Side-chain replacements in a nanobody against a DUF2383 domain-containing protein

The target is a DUF2383 domain-containing protein, or possibly one domain of it.

Target sequence: MDKNEALIQEVYKNTKMGGDSIIDLIDRANDPKFRSEMTSELESYRRFSEEASRRLQERGLKPTELTATAKMGAKLGMAFNTLLDTTTSHLAELMINGATMGIIDLEKKLNDGTYSCDAKNLAEDVLKFEKSTVERLGEFL

Starting nanobody, numbered sequentially rather than by an antibody scheme: QVQLVETGGGLVQPGGSLRLSCTASGFTVSTNNMTWYRQAPGKQRELVAVIIGKTGSTNYTDSVRGRFTISRDNTKNMVYLQMNSLKPEDTAVYYCNVLESDSWGQGTQVTVSS

In silico complex, binder last:
Amino acid sequence: MDKNEALIQEVYKNTKMGGDSIIDLIDRANDPKFRSEMTSELESYRRFSEEASRRLQERGLKPTELTATAKMGAKLGMAFNTLLDTTTSHLAELMINGATMGIIDLEKKLNDGTYSCDAKNLAEDVLKFEKSTVERLGEFL
Amino acid sequence: QVQLVETGGGLVQPGGSLRLSCTASGFTVSTNNMTWYRQAPGKQRELVAVIIGKTGSTNYTDSVRGRFTISRDNTKNMVYLQMNSLKPEDTAVYYCNVLESDSWGQGTQVTVSS
Repeated sequence: MDKNEALIQEVYKNTKMGGDSIIDLIDRANDPKFRSEMTSELESYRRFSEEASRRLQERGLKPTELTATAKMGAKLGMAFNTLLDTTTSHLAELMINGATMGIIDLEKKLNDGTYSCDAKNLAEDVLKFEKSTVERLGEFL
Repeated sequence: QVQLVETGGGLVQPGGSLRLSCTASGFTVSTNNMTWYRQAPGKQRELVAVIIGKTGSTNYTDSVRGRFTISRDNTKNMVYLQMNSLKPEDTAVYYCNVLESDSWGQGTQVTVSS
């Protein structure tokens, strides 16, 4: 797999994990403003993961499926389905921690090689989105 | 104007410890998401540690988890990185920043070498 394809796969994994985590948490969120933010973030994550998937398919590849160990709950050491504290502040903190892990993972991947402008720009757009997401979620803490 | 100045770097043997300091002006560290980044030669900057301003929650890149601790001192408006059990792979210029910022100071050099 060339380095550009590997970066696009990392973008897919990162954004798919973000979106799936929102799907796992959104029914526990009661604040309408917070649910609106979660919905907006889910839409953005979906747009990114769909774009990454489209680019992989154009190259004859399939997006890498997320394993249970790659899911955000496993990376944070928690089982989202047994979450006891469902306050808006706690949910926002969990999402911030997940976005921060996404930033770390994607920046490490960018350090692993040299990439085409198209692949690098996609990854950098996701990084910009994730950093702004941490800022916006801070308003709910 | 927002300004961040990193100090405390130096040469240390493997297994040693260093404490990096970041002096902030123009904003309050306790209400911002503060980070330490590092940049090894030939590499891009990478996030090493973050402290969430409102909650104090921390996160770390896996390679430093359990060895590095990010903290802050609100009375001095400072951020710290306590670095224990240092390894040669930790050699880099370390930068303090606000998470979303694209503006970087000069950083402080950490060299881990026998």

All structures and changes in binding described here are computed predictions, not laboratory measurements.

The first mutant carries S57Q in the nanobody's CDR2, where Ser57 forms a hydrogen bond with Glu93 of the target. The replacement is predicted to diminish binding. The longer glutamine lies against Glu93 and makes its hydrogen bond to target Asn97 instead. The new bond probably does not repay the loss of the old one and the cost of holding a more flexible side chain still. The starting design remains the running best.

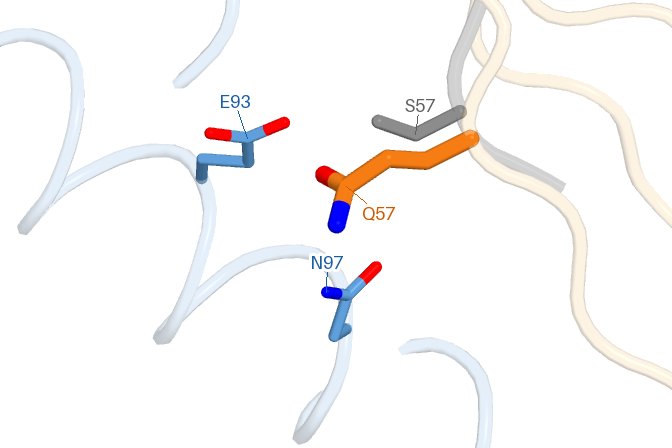
S57Q beside target Glu93 and Asn97, with the old side chain in gray, the new one in orange and target residues in blue. In every panel, a dashed line is a polar contact in that particular model; the discussion ignores those that don't recur across predictions.

The next mutant, N59M, alters a CDR2 asparagine that rests against target Thr100. The result is a predicted gain in binding. Met59 keeps that contact and extends to target Asn97 and Met101, although elsewhere the nanobody's Lys54 loses its hydrogen bond to the backbone of target Gly138. A nonpolar side chain likely covers this stretch of helix better than a small amide, which must shed bound water to be buried. N59M is carried forward.

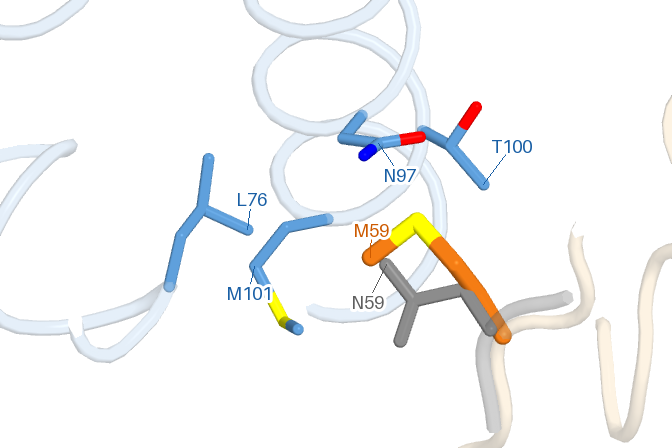
N59M among target Leu76, Asn97, Thr100 and Met101.

Also in CDR2, I52L replaces an isoleucine that contacts target Ile96. This is predicted to diminish binding greatly, and the mutant cannot be placed on the target with confidence, so there are no new contacts to examine. Leucine and isoleucine have the same atoms but branch at different points. The position may therefore depend on shape, either for the fit against the target or for the conformation of CDR2 itself. Ile52 stays.

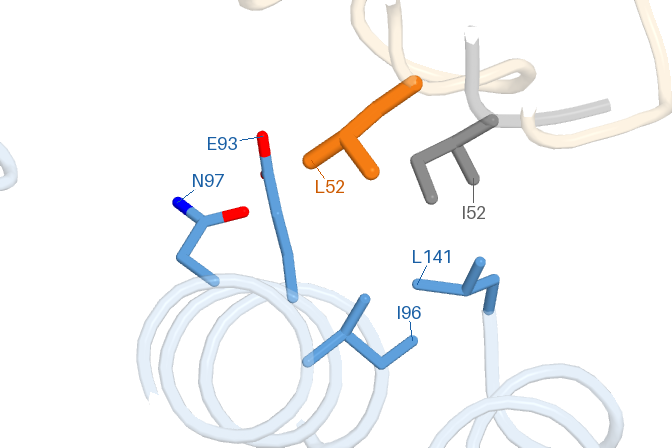
I52L with target Glu93, Ile96, Asn97 and Leu141.

A double mutant combines T55L and S57G in the same loop. Thr55 touches Leu141, the last residue of the target chain, and Ser57 still bonds to target Glu93. The pair brings a large predicted loss of binding, and no reliable arrangement of the complex emerges. Leucine could be too bulky for position 55, while glycine removes a bonding hydroxyl and loosens the backbone. Either or both could be responsible, and neither is kept.

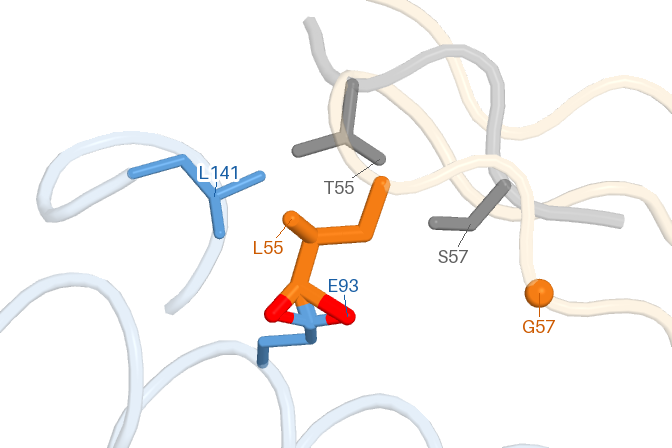
T55L and S57G near target Glu93 and Leu141.

In CDR1, T31N replaces a threonine that has no consistent contact with the target. Predicted binding is essentially unchanged. Asn31 likewise finds no steady partner, and an exchange of small polar residues away from the interface would be expected to matter little. The running best retains Thr31 and still differs from the start only by N59M.

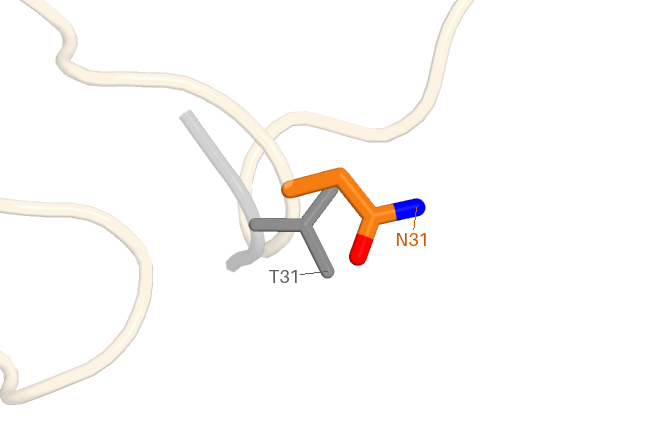
T31N, with no target residue near enough to be drawn.

The mutant L99E changes a CDR3 leucine that sits against target Ile103, Lys131 and Val134. A large loss of binding is predicted, and the nanobody's position on the target becomes uncertain. The nearby lysine might seem a natural partner for glutamate, but its charge lies at the tip of a long hydrocarbon stem. Together with the isoleucine and valine, that stem probably presents a nonpolar patch where burying a carboxylate is costly. Leu99 is retained.

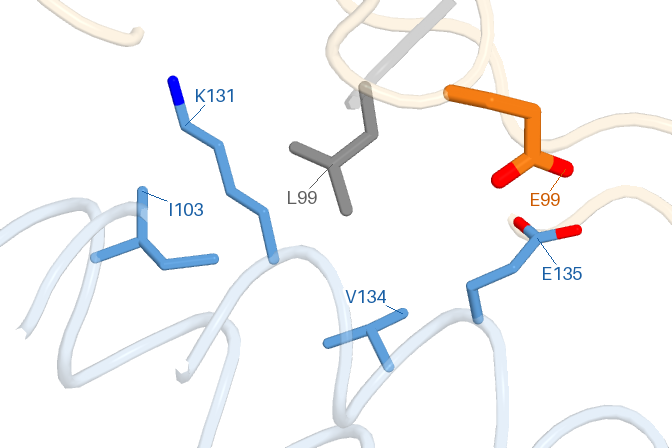
L99E laid onto the earlier design's pose, with target Ile103, Lys131, Val134 and Glu135.

The next mutant pairs M59I in CDR2 with V98W in CDR3. Met59 lies across target Asn97, Thr100 and Met101, whereas Val98 makes no lasting contact with the target. Together the replacements are predicted to boost binding greatly. Ile59 holds on to Asn97 and Thr100 but gives up Met101, and Trp98 has no steady target contact either. New interactions appear in the nanobody's framework, where Glu46 forms a hydrogen bond with target Asn111 and Thr61 meets target Ile104.

The stiffer isoleucine may seat the framework more closely, or the tryptophan may act indirectly by shaping CDR3. Because neither replacement is tested alone, the gain belongs to the pair, and both enter the running best.

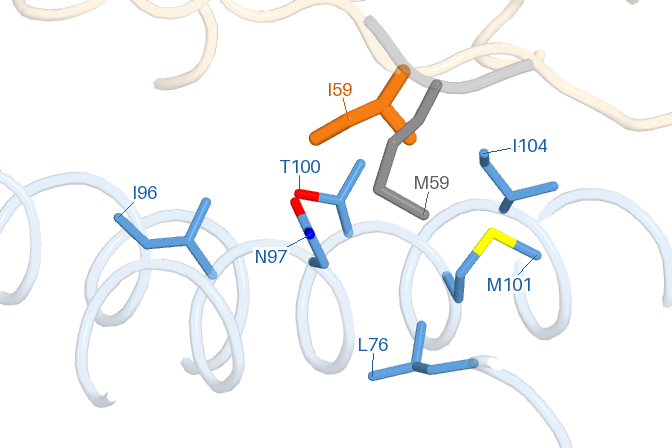
M59I surrounded by target Leu76, Ile96, Asn97, Thr100, Met101 and Ile104.

In this running best, Asn33 of CDR1 forms a hydrogen bond with target Glu135, and N33L exchanges it for a nonpolar residue of similar size. The predicted loss of binding is large. Leu33 touches target Val134 but cannot bond to the glutamate. Other contacts shift too: nanobody Val50 settles on target Thr100, and Ile52 and Thr55 of CDR2 engage target Glu93, while framework Leu47 and Thr61 part from target Ile103 and Ile104, respectively. The asparagine's bond may help set the angle of the whole nanobody, a role the added contacts do not appear to fill. Asn33 stays.

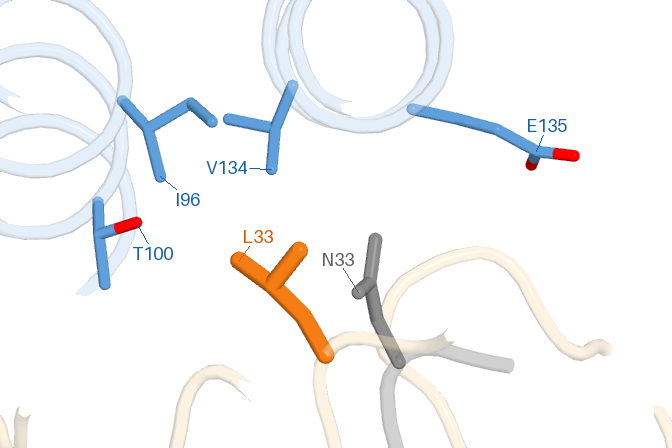
N33L with target Ile96, Thr100, Val134 and Glu135.

Val50 of CDR2 only grazes target Thr100, and V50L lengthens it by one carbon. The replacement is predicted to boost binding. Leu50 now makes full contact with Thr100, although nanobody Ile52 no longer rests on target Ile96. The extra reach plausibly closes a small gap without burying a new polar group. V50L joins Ile59 and Trp98 in the running best.

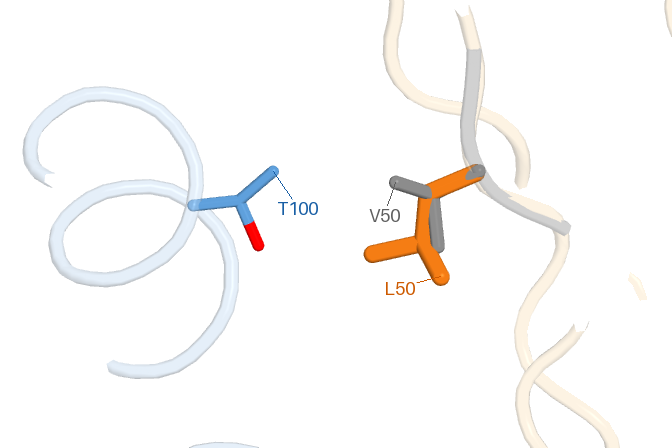
V50L next to target Thr100.

The mutant E100Y alters a CDR3 glutamate that lies against target Lys131, Ser132 and Glu135, with its negative charge close to that of Glu135. It is predicted to diminish binding sharply. Tyr100 touches the same residues and removes the pairing of like charges, so the contacts do not explain the loss. The glutamate may benefit from the positive charge of Lys131, or the ring may fit poorly. An apparent repulsion is thus not enough to mark a residue as dispensable, and Glu100 is kept.

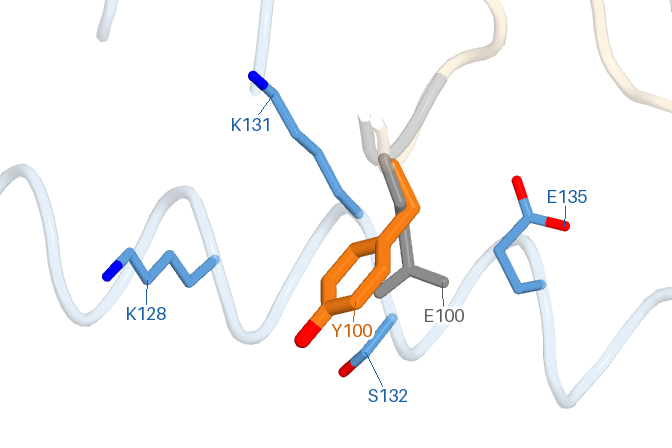
E100Y beside target Lys128, Lys131, Ser132 and Glu135.

L50H and K54H together put two histidines into CDR2. Leu50 contacts target Thr100, while Lys54 now lies against target Leu141 and forms a hydrogen bond to its backbone. This mutant shows a large predicted loss of binding and yields no dependable model of the complex. At position 50, a rigid polar ring may suit the space less well than leucine. At position 54, histidine lacks the reach of lysine and is mostly uncharged at neutral pH. The two effects cannot be separated, and the running best is unchanged.

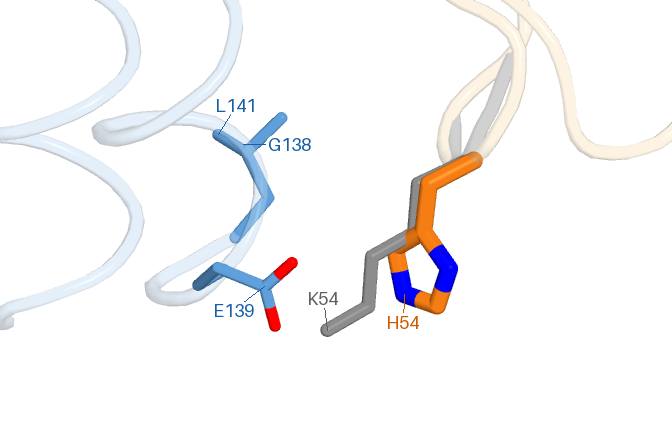
K54H laid onto the earlier design's pose, with target Gly138, Glu139 and Leu141.

T55S removes a single methyl group from the CDR2 threonine that leans on target Leu141. The outcome is a large predicted loss of binding. Ser55 only brushes Leu141 and target Glu93. Since serine keeps the hydroxyl, the methyl group seems to be what matters, whether by touching the leucine or by restraining the loop. This also fits the earlier result with T55L and S57G, since leucine lacks threonine's compact branched shape, although that mutant did not isolate position 55. Thr55 remains.

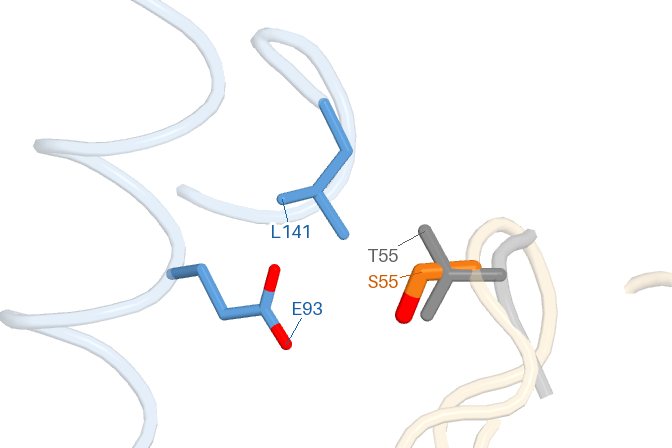
T55S near target Glu93 and Leu141.

L99Y puts an aromatic residue in place of the CDR3 leucine, which in the running best contacts target Lys131 and Val134. It is predicted to diminish binding greatly. The nanobody is modelled in a different pose, with Tyr99 against target Ile23, Leu42 and Arg46 and its backbone hydrogen-bonded to Arg46. These contacts belong to another arrangement and do not add to the original one. Taken with L99E, the result suggests that the original patch suits a moderately sized aliphatic side chain better than a charge or a bulky ring. Leu99 again stays.

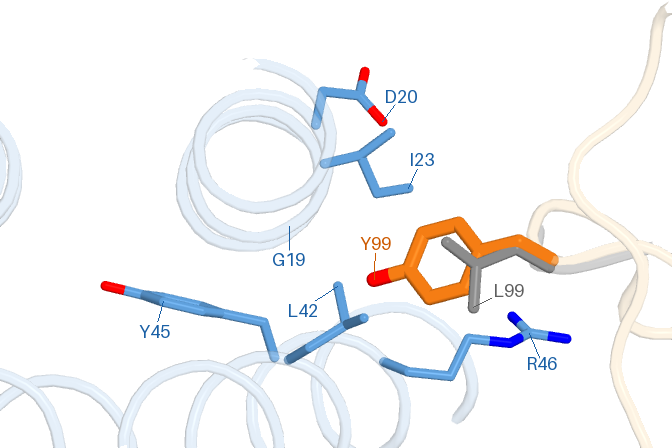
L99Y with the old binder laid onto the new pose, showing target Gly19, Asp20, Ile23, Leu42, Tyr45 and Arg46.

The mutant L50Y further enlarges the CDR2 side chain that meets target Thr100. A large predicted loss of binding follows, with no trustworthy placement of the nanobody. The likely explanation is a space of limited size, which valine underfills, leucine fills and tyrosine overcrowds. The double mutant containing L50H is consistent with a poor fit for rings here, but cannot establish it. The running best keeps Leu50.

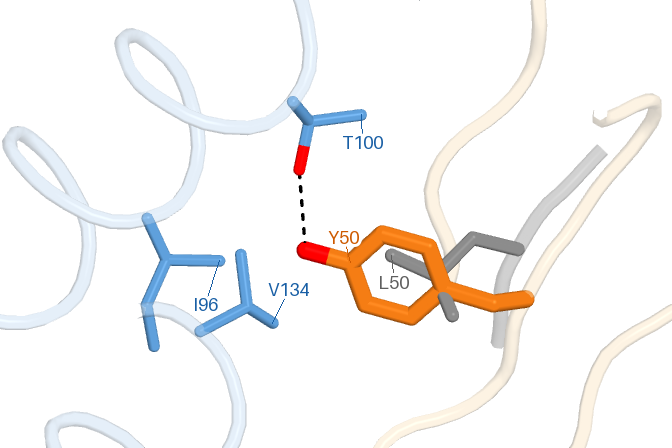
L50Y with target Ile96, Thr100 and Val134.

Another mutant combines N33K in CDR1 with K54S in CDR2. Asn33 bonds to target Glu135, and Lys54 both touches target Leu141 and bonds to its backbone. The pair is predicted to diminish binding severely, and the geometry of the complex is left unresolved. Lysine at position 33 could in principle pair with the glutamate, but it may be too long for a site that asparagine already spans. Serine at position 54 is probably too short to reach the end of the target chain. The loss cannot be assigned to either alone, and neither is carried forward.

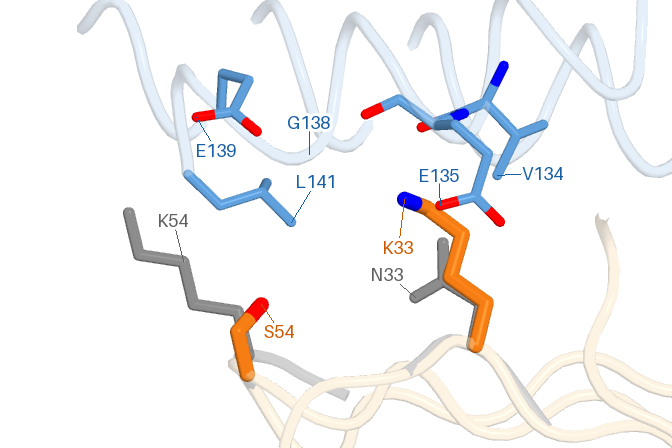
N33K and K54S laid onto the earlier design's pose, with target Val134, Glu135, Gly138, Glu139 and Leu141.

The best design overall carries V50L, N59I and V98W. It shows a large predicted gain in binding over the starting nanobody, and its interface is modelled with confidence.

Final sequence: QVQLVETGGGLVQPGGSLRLSCTASGFTVSTNNMTWYRQAPGKQRELVALIIGKTGSTIYTDSVRGRFTISRDNTKNMVYLQMNSLKPEDTAVYYCNWLESDSWGQGTQVTVSS

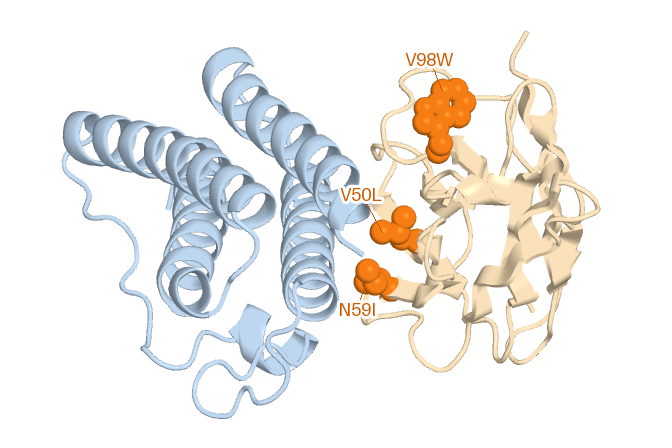
The whole final complex, with the target in pale blue, the nanobody in pale orange and the side chains changed by V50L, N59I and V98W as orange spheres.

Against this target, the predictions favor a binder that covers a mostly helical surface with both its framework and its loops. In the framework, Tyr37 forms hydrogen bonds to target Glu107 and Lys131, and the backbone of Leu47 also bonds to Glu107. Framework Lys43, Gln44 and Glu46 bond to target Asn111, while Leu47 and Thr61 cover target Ile104. None of these positions is varied, so their importance is inferred from contacts alone.

In the binder's loops, the predictions favor medium-sized aliphatic side chains: Leu50 against target Thr100, Ile59 against target Asn97 and Thr100, and Leu99 against target Lys131 and Val134. Ile59 is supported in combination with Trp98, which has no steady target contact. Isoleucine is preferred to leucine at position 52, although its contact with target Ile96 is absent from the final model. Around these residues, the favored binder keeps Asn33 to bond with target Glu135, Thr55 to touch target Leu141, and Glu100 beside target Lys131. It also keeps Lys54 at the end of the target chain, though that position is tested only in double mutants.

The predictions argue against tyrosine at binder positions 50, 99 and 100, a negative charge at 99, leucine in place of the amide at 33, and lengthening Ser57 to glutamine. They also disfavor I52L and T55S, which suggests that this surface responds to the exact shape of a side chain as well as to its chemical class.